The target was a DUF5678 domain-containing protein from Acidobacteriota.

Target sequence, possibly a single domain of the protein: MASADVDRIIEEARRLPPDDKRRLREALDREEQAKVQPSDRAVDLSRELRWIEEHRSEYAGQWVAVRGDRLLSNGPNGKEVYEAARAAGDESPFVTRIEPTDDLPFGGW

Starting minibinder sequence: SFPYDAEELIDLIDERAKHFYEAGAVSRFVAALKYQIRKYERWERKNPKLAKDPDFRKVLRELIRLRKKFKKLQQ

In silico complex, binder last:
């Protein structure tokens, strides 16, 4: 969106009747409020799983703790990784080991 | 063989279940359990020695038990 288009939209909003300005402000506040808390009850782990797939080669063989598209902690010990993420303030981080491949990582043939 | 101590890993899984429940993140934990169970079942199919490993069986059984429990909590 060009800067001139944004300015035009702002100018049009300023000309609204007072009741319509209030309605617009309330709708924008609701939209921001909804974005602040995407519901954990409704959210699958699609963002976390996408992050894992995108970084699989980088963290192969490690444990990761992830929230959305953010890495919270990583390392060789899953308990330490989980505890570090909780210490950073995430009560329920998604923690998993990243396997080097989709095939079995255990050495036994 | 399964490279982890099953009792330690199960303790971590159970502790996570408690934290997710206390945080109200029931659906998020169901999703996490589904991901882990799918991963373990893929390993089971591809590695017959692992499928017979008692520690592997213990961890997979605990994941399945928790998925059942948490799915009831969603309703």
């Amino acid at each position: 969106m060009a800067s001139a288009d944004v300015d035009r939209i702002i100018e049009e909003a300023r000309r609204l009747p007072p009741d319509d300005k209030r309605r617009l402000r309330e709708a924008l506040d609701r939209e921001e409020q909804a974005k602040v808390q995407p519901s954990d009850r409704a959210v699958d782990l699609s963002r976390e799983l996408r992050w894992i797939e995108e970084h699989r080669s980088e963290y192969a063989g490690q444990w990761v703790a992830v929230r959305g598209d953010r890495l919270l902690s990583n390392g060789p010990n899953g308990k330490e990784v989980y505890e570090a993420a909780r210490a950073a303030g995430d009560e329920s981080p998604f923690v998993t080991r990243i396997e080097p491949t989709d095939d079995l990582p255990f050495g036994g043939w | 063989s399964f490279p982890y101590d099953a009792e330690e890993l199960i303790d971590l899984i159970d502790e996570r279940a408690k934290h997710f429940y206390e945080a109200g993140a029931v659906s998020r934990f169901v999703a996490a359990l589904k991901y882990q169970i799918r991963k373990y079942e893929r390993w089971e199919r591809k590695n017959p020695k692992l499928a017979k490993d008692p520690d592997f069986r213990k961890v997979l059984r605990e994941l399945i038990r928790l998925r059942k429990k948490f799915k009831k909590l969603q309703q």

Nothing here was measured in an experiment: the structures and the effects on binding were all predicted by computation.

The first step mutated binder His19 to Gln, and predicted binding was weaker than for the starting design. From helix 1, the histidine had hydrogen-bonded to target Tyr82 and rested against target Arg86. Glutamine can also form hydrogen bonds, but its flexible, neutral side chain may have suited this pair less well. The variant could not be placed reliably, and the starting design remained the template, the best design so far and the basis for the next mutation.

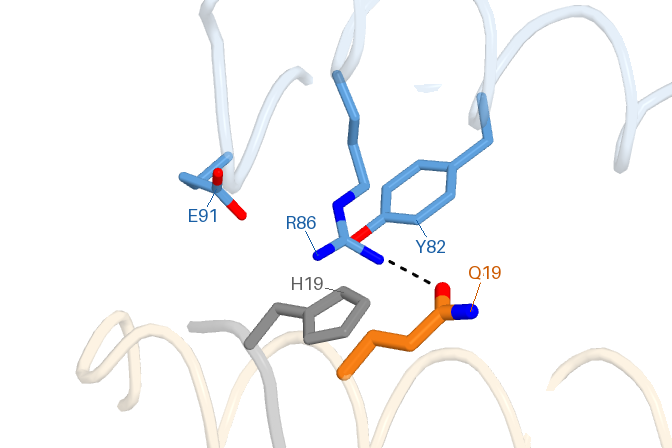
Binder His19 to Gln, with the old side chain in gray, the new one in orange and target Tyr82, Arg86 and Glu91 in blue. Each close-up shows one of several predicted models, with close polar atoms joined by dashes; the text follows the consensus of the predictions, so the two can differ.

With binder Ala31 to Asn, in helix 2, the design scored far below the template. The alanine's methyl group had lain against target Leu45. No dependable pose emerged for the variant, but a larger, polar amide was probably a poor match for such a close hydrophobic contact.

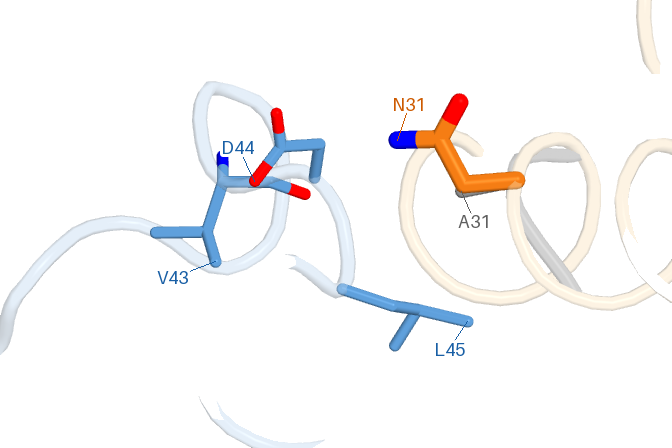
Binder Ala31 to Asn, overlaid on the template's pose beside target Val43, Asp44 and Leu45.

Mutating binder Arg28 to Ile made the modelled interaction much weaker. This helix 2 arginine had touched Leu45, formed a salt bridge with Glu48 and hydrogen-bonded to the backbone of Ser92, all on the target. Isoleucine can make neither polar bond. Although the variant's pose was uncertain, those bonds seemed to be worth more than any relief from removing a positive charge near target Arg67.

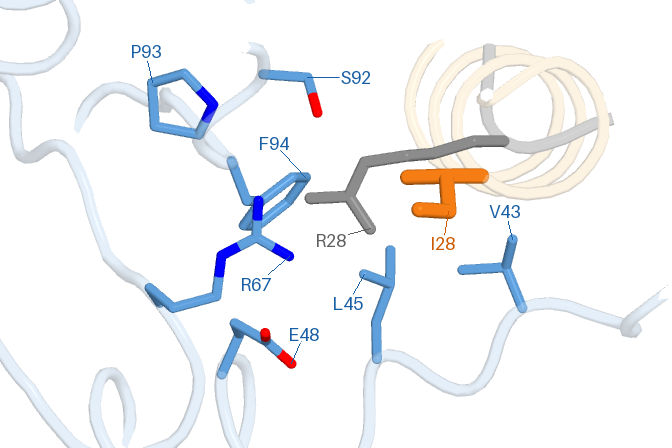
Binder Arg28 to Ile among target residues including Leu45, Glu48, Arg67 and Ser92.

The next step paired binder His19 to Trp with Lys46 to Tyr, and the variant underperformed in silico. Bulky tryptophan replaced the histidine that had engaged target Tyr82 and Arg86, while tyrosine removed a helix 2 charge that had only grazed target Asp102 and Asp103. Either mutation could have been responsible, and there was no trustworthy pose to inspect.

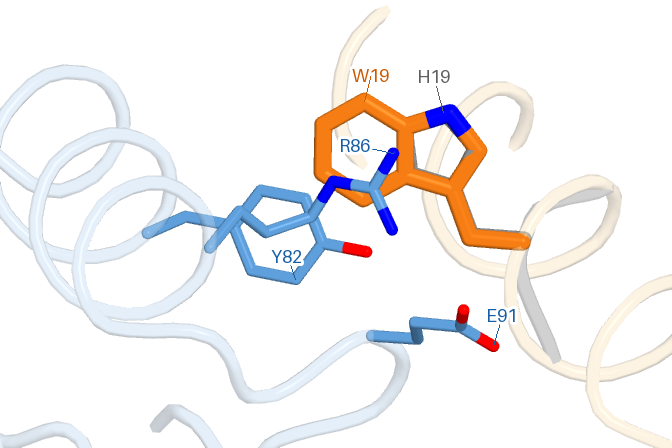
Binder His19 to Trp, superimposed on the template's pose near target Tyr82, Arg86 and Glu91.

Binder Lys69 to Ile gave stronger predicted binding. The lysine, in helix 4, had lacked a consistent partner, whereas the hydrophobic isoleucine just brushed target Ile9. The pose also moved: binder Tyr4 exchanged target Trp63 and Arg97 for Phe106, and binder Ala32 met target Trp109. So light a touch on Ile9 hardly explained the gain alone, and the rearrangement may have contributed. This variant became the template.

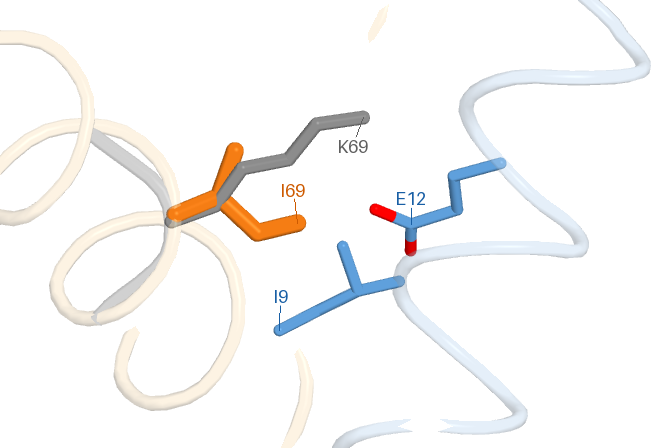
Binder Lys69 to Ile near target Ile9 and Glu12, with the old binder overlaid on the new pose.

Changing binder Tyr35 to Val produced a design far inferior by the score. The tyrosine had extended from helix 2 across target Leu49, Phe94 and Thr96. Valine is hydrophobic but short, and its branching near the backbone is unfavorable in a helix. It probably could not cover the same patch, though the variant had no reliable pose to confirm this.

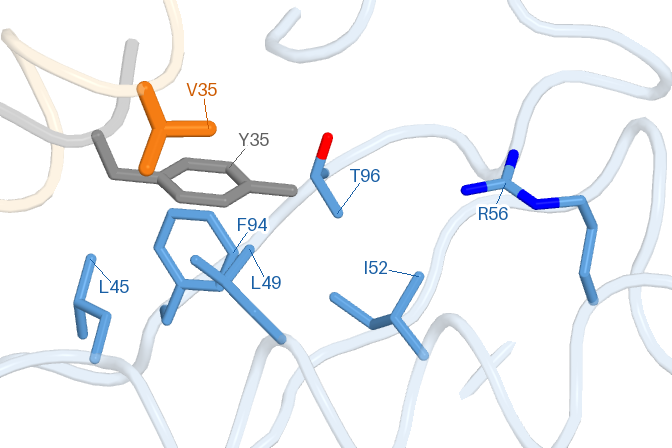
Binder Tyr35 to Val with nearby target residues, including Leu49, Phe94 and Thr96.

Binder Tyr21 to Ile and Trp43 to His, made together, scored far below the template. In helix 1, Ile21 reached target Arg23 and Leu24, where the tyrosine had made no lasting contact. In helix 2, Trp43 had spanned target Glu99 and Leu104 through Gly107; the smaller histidine covered Asp103 through Pro105 and hydrogen-bonded to the Leu104 backbone. In the shifted pose, binder Lys39 lost its salt bridge to target Glu99 and its hydrogen bond to the target Arg97 backbone. Such losses may have outweighed the new contacts, but neither mutation could be singled out.

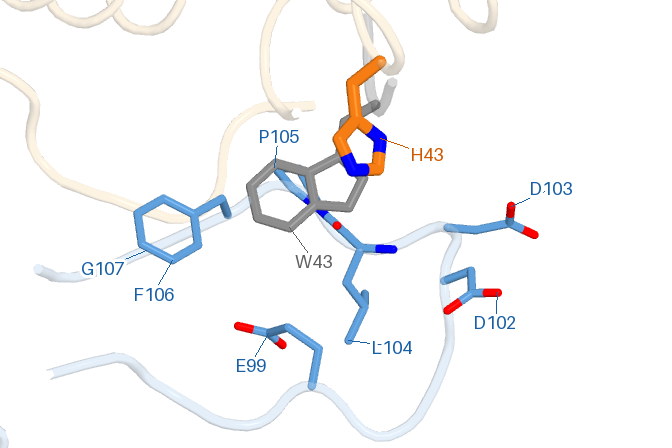
Binder Trp43 to His beside target Glu99 and the stretch from Asp102 to Gly107.

After binder Ile13 to Leu, in helix 1, the modelled interaction got weaker. Both isomers lay against target Trp109. As the binder resettled, its Tyr4 gained a hydrogen bond to target Arg97 and its Leu9 met target Trp63, while its Tyr35 left target Thr96. This mixed exchange offered no clear explanation for the decline.

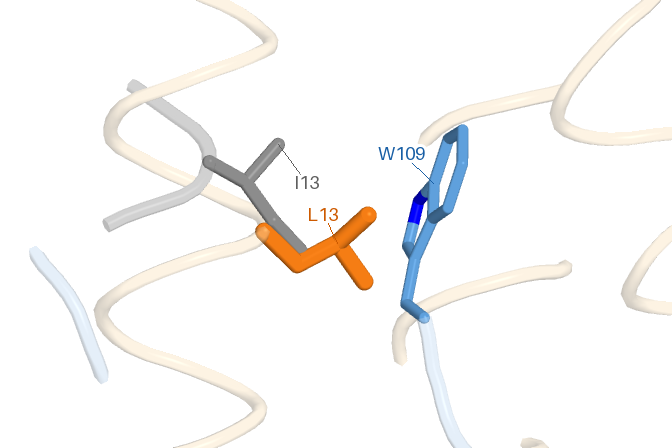
Binder Ile13 to Leu next to target Trp109.

Binder Ala32 to Gly underperformed by a wide margin in silico. The alanine had nestled against target Phe94 and Trp109, and the variant could not be positioned with confidence. Glycine removes the methyl group and makes the backbone more flexible, so the mutation may have both left a gap at those rings and loosened helix 2.

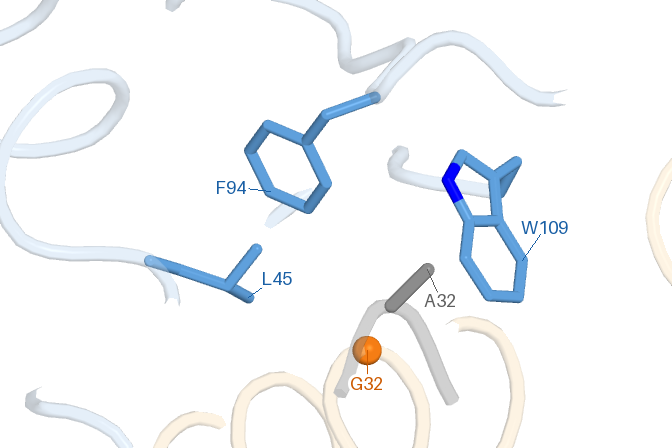
Binder Ala32 to Gly with target Leu45, Phe94 and Trp109.

With binder Trp43 to Met, predicted binding was much weaker. The indole had offered a broad, flat surface to target Glu99 and Leu104 through Gly107, which a slender methionine presumably could not reproduce. The new pose was unresolved, but this single mutation suggested that losing the large ring could also have mattered in the earlier histidine variant.

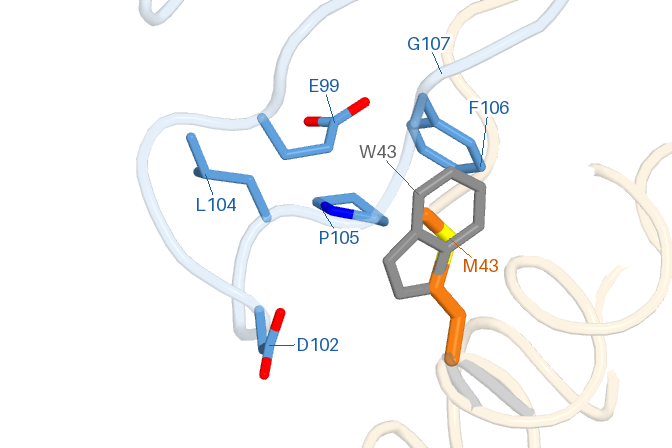
Binder Trp43 to Met, placed on the template's pose near target Glu99, Leu104, Pro105 and Phe106.

Mutating binder His19 to Phe left the design far inferior to the template by the score. Phenylalanine kept an aromatic ring but had no polar atom to replace the hydrogen bond to target Tyr82. No convincing pose was found. Taken with the glutamine result, this suggested that the site beside target Tyr82 and Arg86 needed a suitably placed polar group.

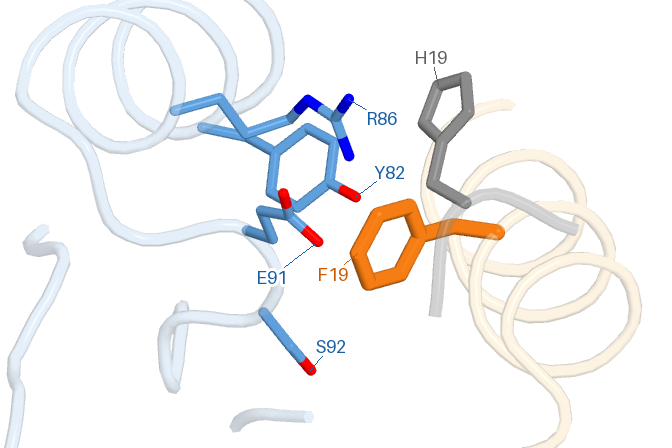
Binder His19 to Phe facing target Tyr82, Arg86, Glu91 and Ser92.

Binder Arg65 to Lys scored about level with the template. The mutation preserved a positive charge in helix 4, and neither side chain held a steady contact with the target. Elsewhere, the binder lost contacts with target Phe106 and Trp109 and regained one with Val95, to little net effect. The template kept its arginine.

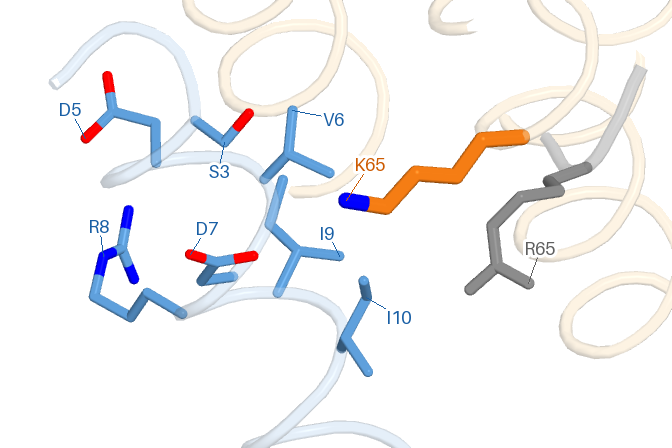
Binder Arg65 to Lys with target Ser3 and Asp5 through Ile10.

The next step mutated binder Phe20 to Leu, and the design scored far below the template. The helix 1 phenylalanine had leaned on Ser92 in a target loop. The variant had no dependable pose, but a branched leucine may have covered that loop less well than a flat ring. Phe20 was retained.

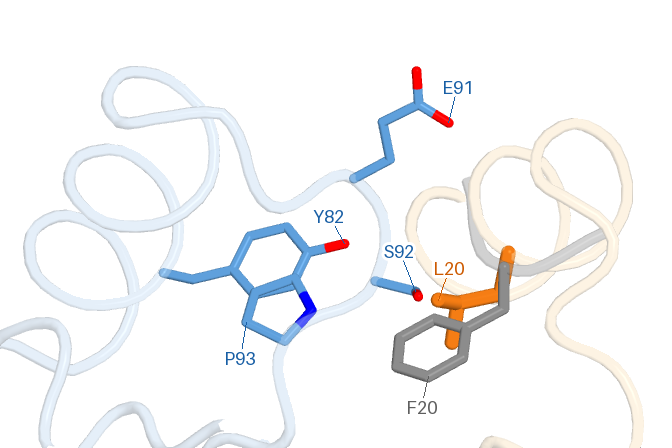
Binder Phe20 to Leu, overlaid on the template's pose near target Tyr82, Glu91, Ser92 and Pro93.

With binder Leu12 to Phe, the modelled interaction got stronger. From helix 1, leucine had reached only target Lys79. Phenylalanine kept that contact and added target Trp63, Gly78 and Tyr82, so the larger ring probably filled space beside two aromatic side chains. The gain came even though the altered pose brought binder Glu15 near the like charge of target Glu83. Phe12 joined Ile69 in the template.

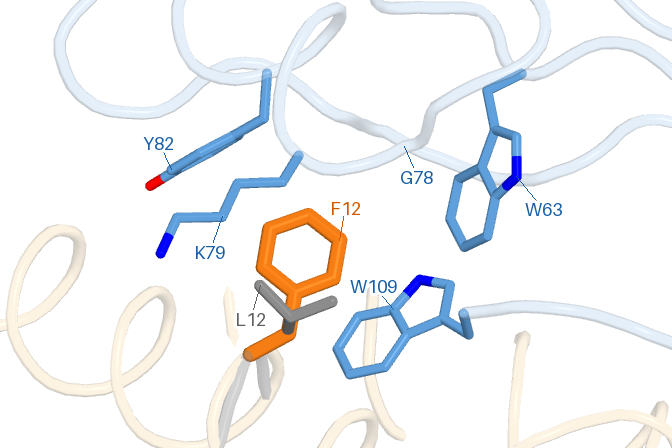
Binder Leu12 to Phe among target Trp63, Gly78, Lys79 and Tyr82, with the old binder overlaid on the new pose.

Binder His19 to Asp was superior by the score. Aspartate preserved the hydrogen bond to target Tyr82 and the contact with target Arg86, and added a salt bridge to that arginine. Glutamine, tryptophan and phenylalanine had offered no negative charge, which plausibly explained the difference. Although the pose shifted and binder Leu33 left target Trp109, Asp19 entered the template.

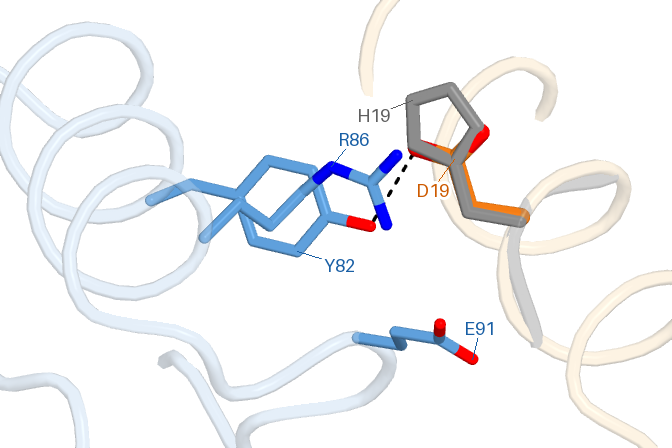
Binder His19 to Asp near target Tyr82, Arg86 and Glu91, with the old binder placed on the new pose.

Binder Ala31 to Arg made predicted binding much weaker. Arginine still touched target Leu45, but the binder moved, separating its Arg28 from that leucine and its Tyr21 from target Ile9. As with asparagine, a likely reading was that a larger, polar residue disturbed the close seating of helix 2.

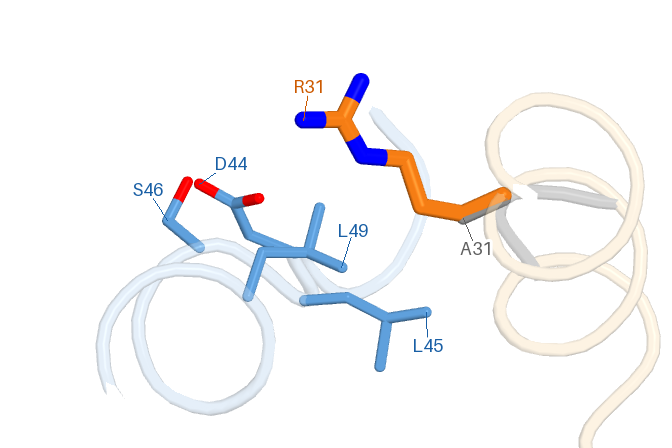
Binder Ala31 to Arg beside target Asp44, Leu45, Ser46 and Leu49, with the old binder overlaid on the new pose.

Together, binder Arg16 to Ile and Glu62 to Arg scored above the template. In helix 1, Ile16 stayed against target Tyr82 but gave up a hydrogen bond to the target Val95 backbone. In helix 4, where glutamate had lacked a steady partner, Arg62 lay against target Ile10, though near the like charge of target Arg14. The pose also brought binder Tyr4 onto target Trp63 and binder Phe20 onto target Pro93. Better nonpolar packing may have helped, but neither mutation was tested alone. Both were kept.

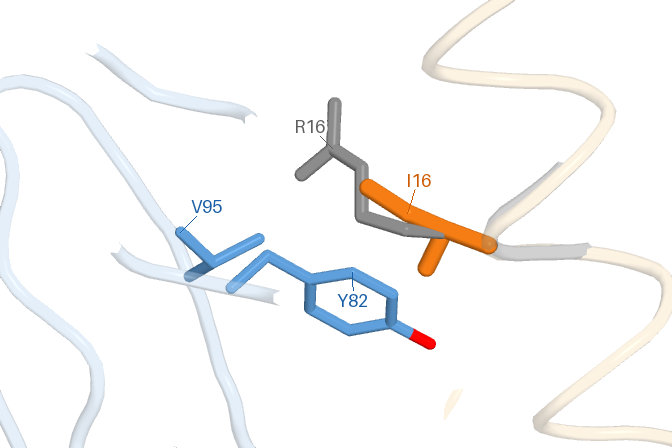
Binder Arg16 to Ile near target Tyr82 and Val95, with the old binder superimposed on the new pose.

Binder Arg61 to Asn with Lys71 to Arg left predicted binding essentially unchanged. In helix 4, the shorter asparagine lost a contact with target Pro18, while position 71 had no regular partner before or after. The proline contact therefore seemed dispensable. Neither mutation was adopted.

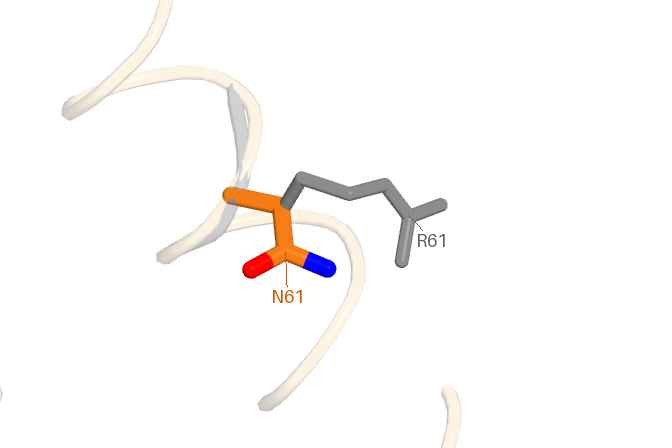
Binder Arg61 to Asn, with the old binder on the new pose and no target residue close enough to draw.

Binder Arg67 to Glu scored about the same as the template. Neither side chain at this helix 4 position consistently met the target, which probably explained why reversing the charge mattered so little. The template stayed as it was.

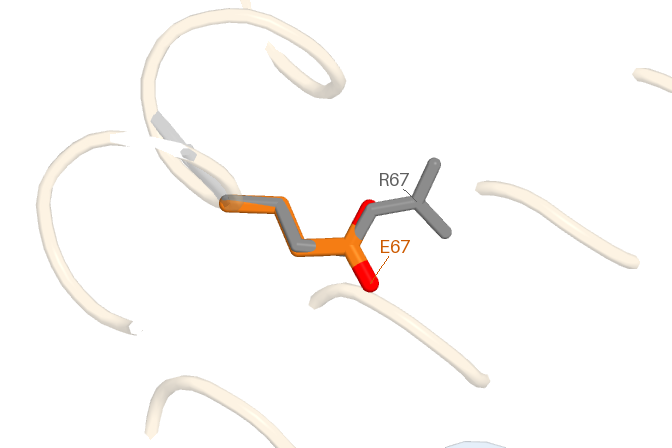
Binder Arg67 to Glu, with the old binder on the new pose and no target residue within drawing range.

The best design carried Leu12 to Phe, Arg16 to Ile, His19 to Asp, Glu62 to Arg and Lys69 to Ile. It scored far above the starting design, and its interface was predicted with confidence.

Final binder sequence: SFPYDAEELIDFIDEIAKDFYEAGAVSRFVAALKYQIRKYERWERKNPKLAKDPDFRKVLRRLIRLRKIFKKLQQ

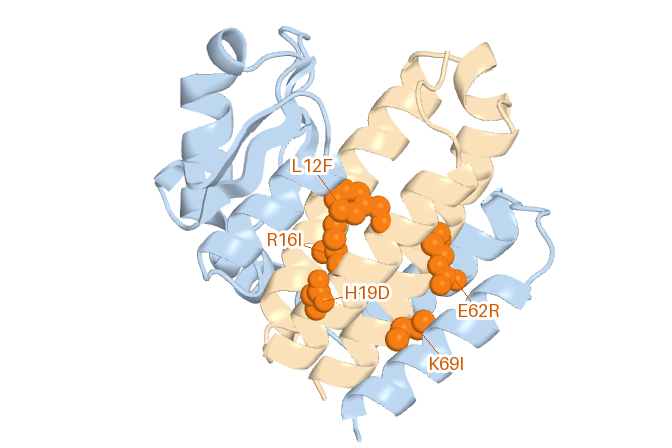
The whole final complex, with the target in pale blue, the binder in pale orange and the side chains that differ from the start as orange spheres.

The predictions favored an interface carried mainly by binder helices 1 and 2. On helix 1, they preferred an aromatic ring at position 12 beside target Trp63 and Tyr82, a short acidic residue at 19 for target Tyr82 and Arg86, and phenylalanine at 20 against target Ser92 and Pro93. On helix 2, they favored arginine at 28 for target Glu48 and the Ser92 backbone, alanines at 31 and 32 against target Leu45 and Phe94, and large aromatics at 35 and 43 for target Leu49 and Glu99, respectively. Binder Gln36 and Lys39 supplied polar bonds around target Thr96 but were never mutated. Isoleucine was preferred at binder positions 13 and 69, while Ile16 and Arg62 were supported only as a pair.

The predictions argued against shrinking the binder's aromatics at 20, 35 and 43, putting larger polar residues at 31 or glycine at 32, and stripping the polar groups from 19 or 28.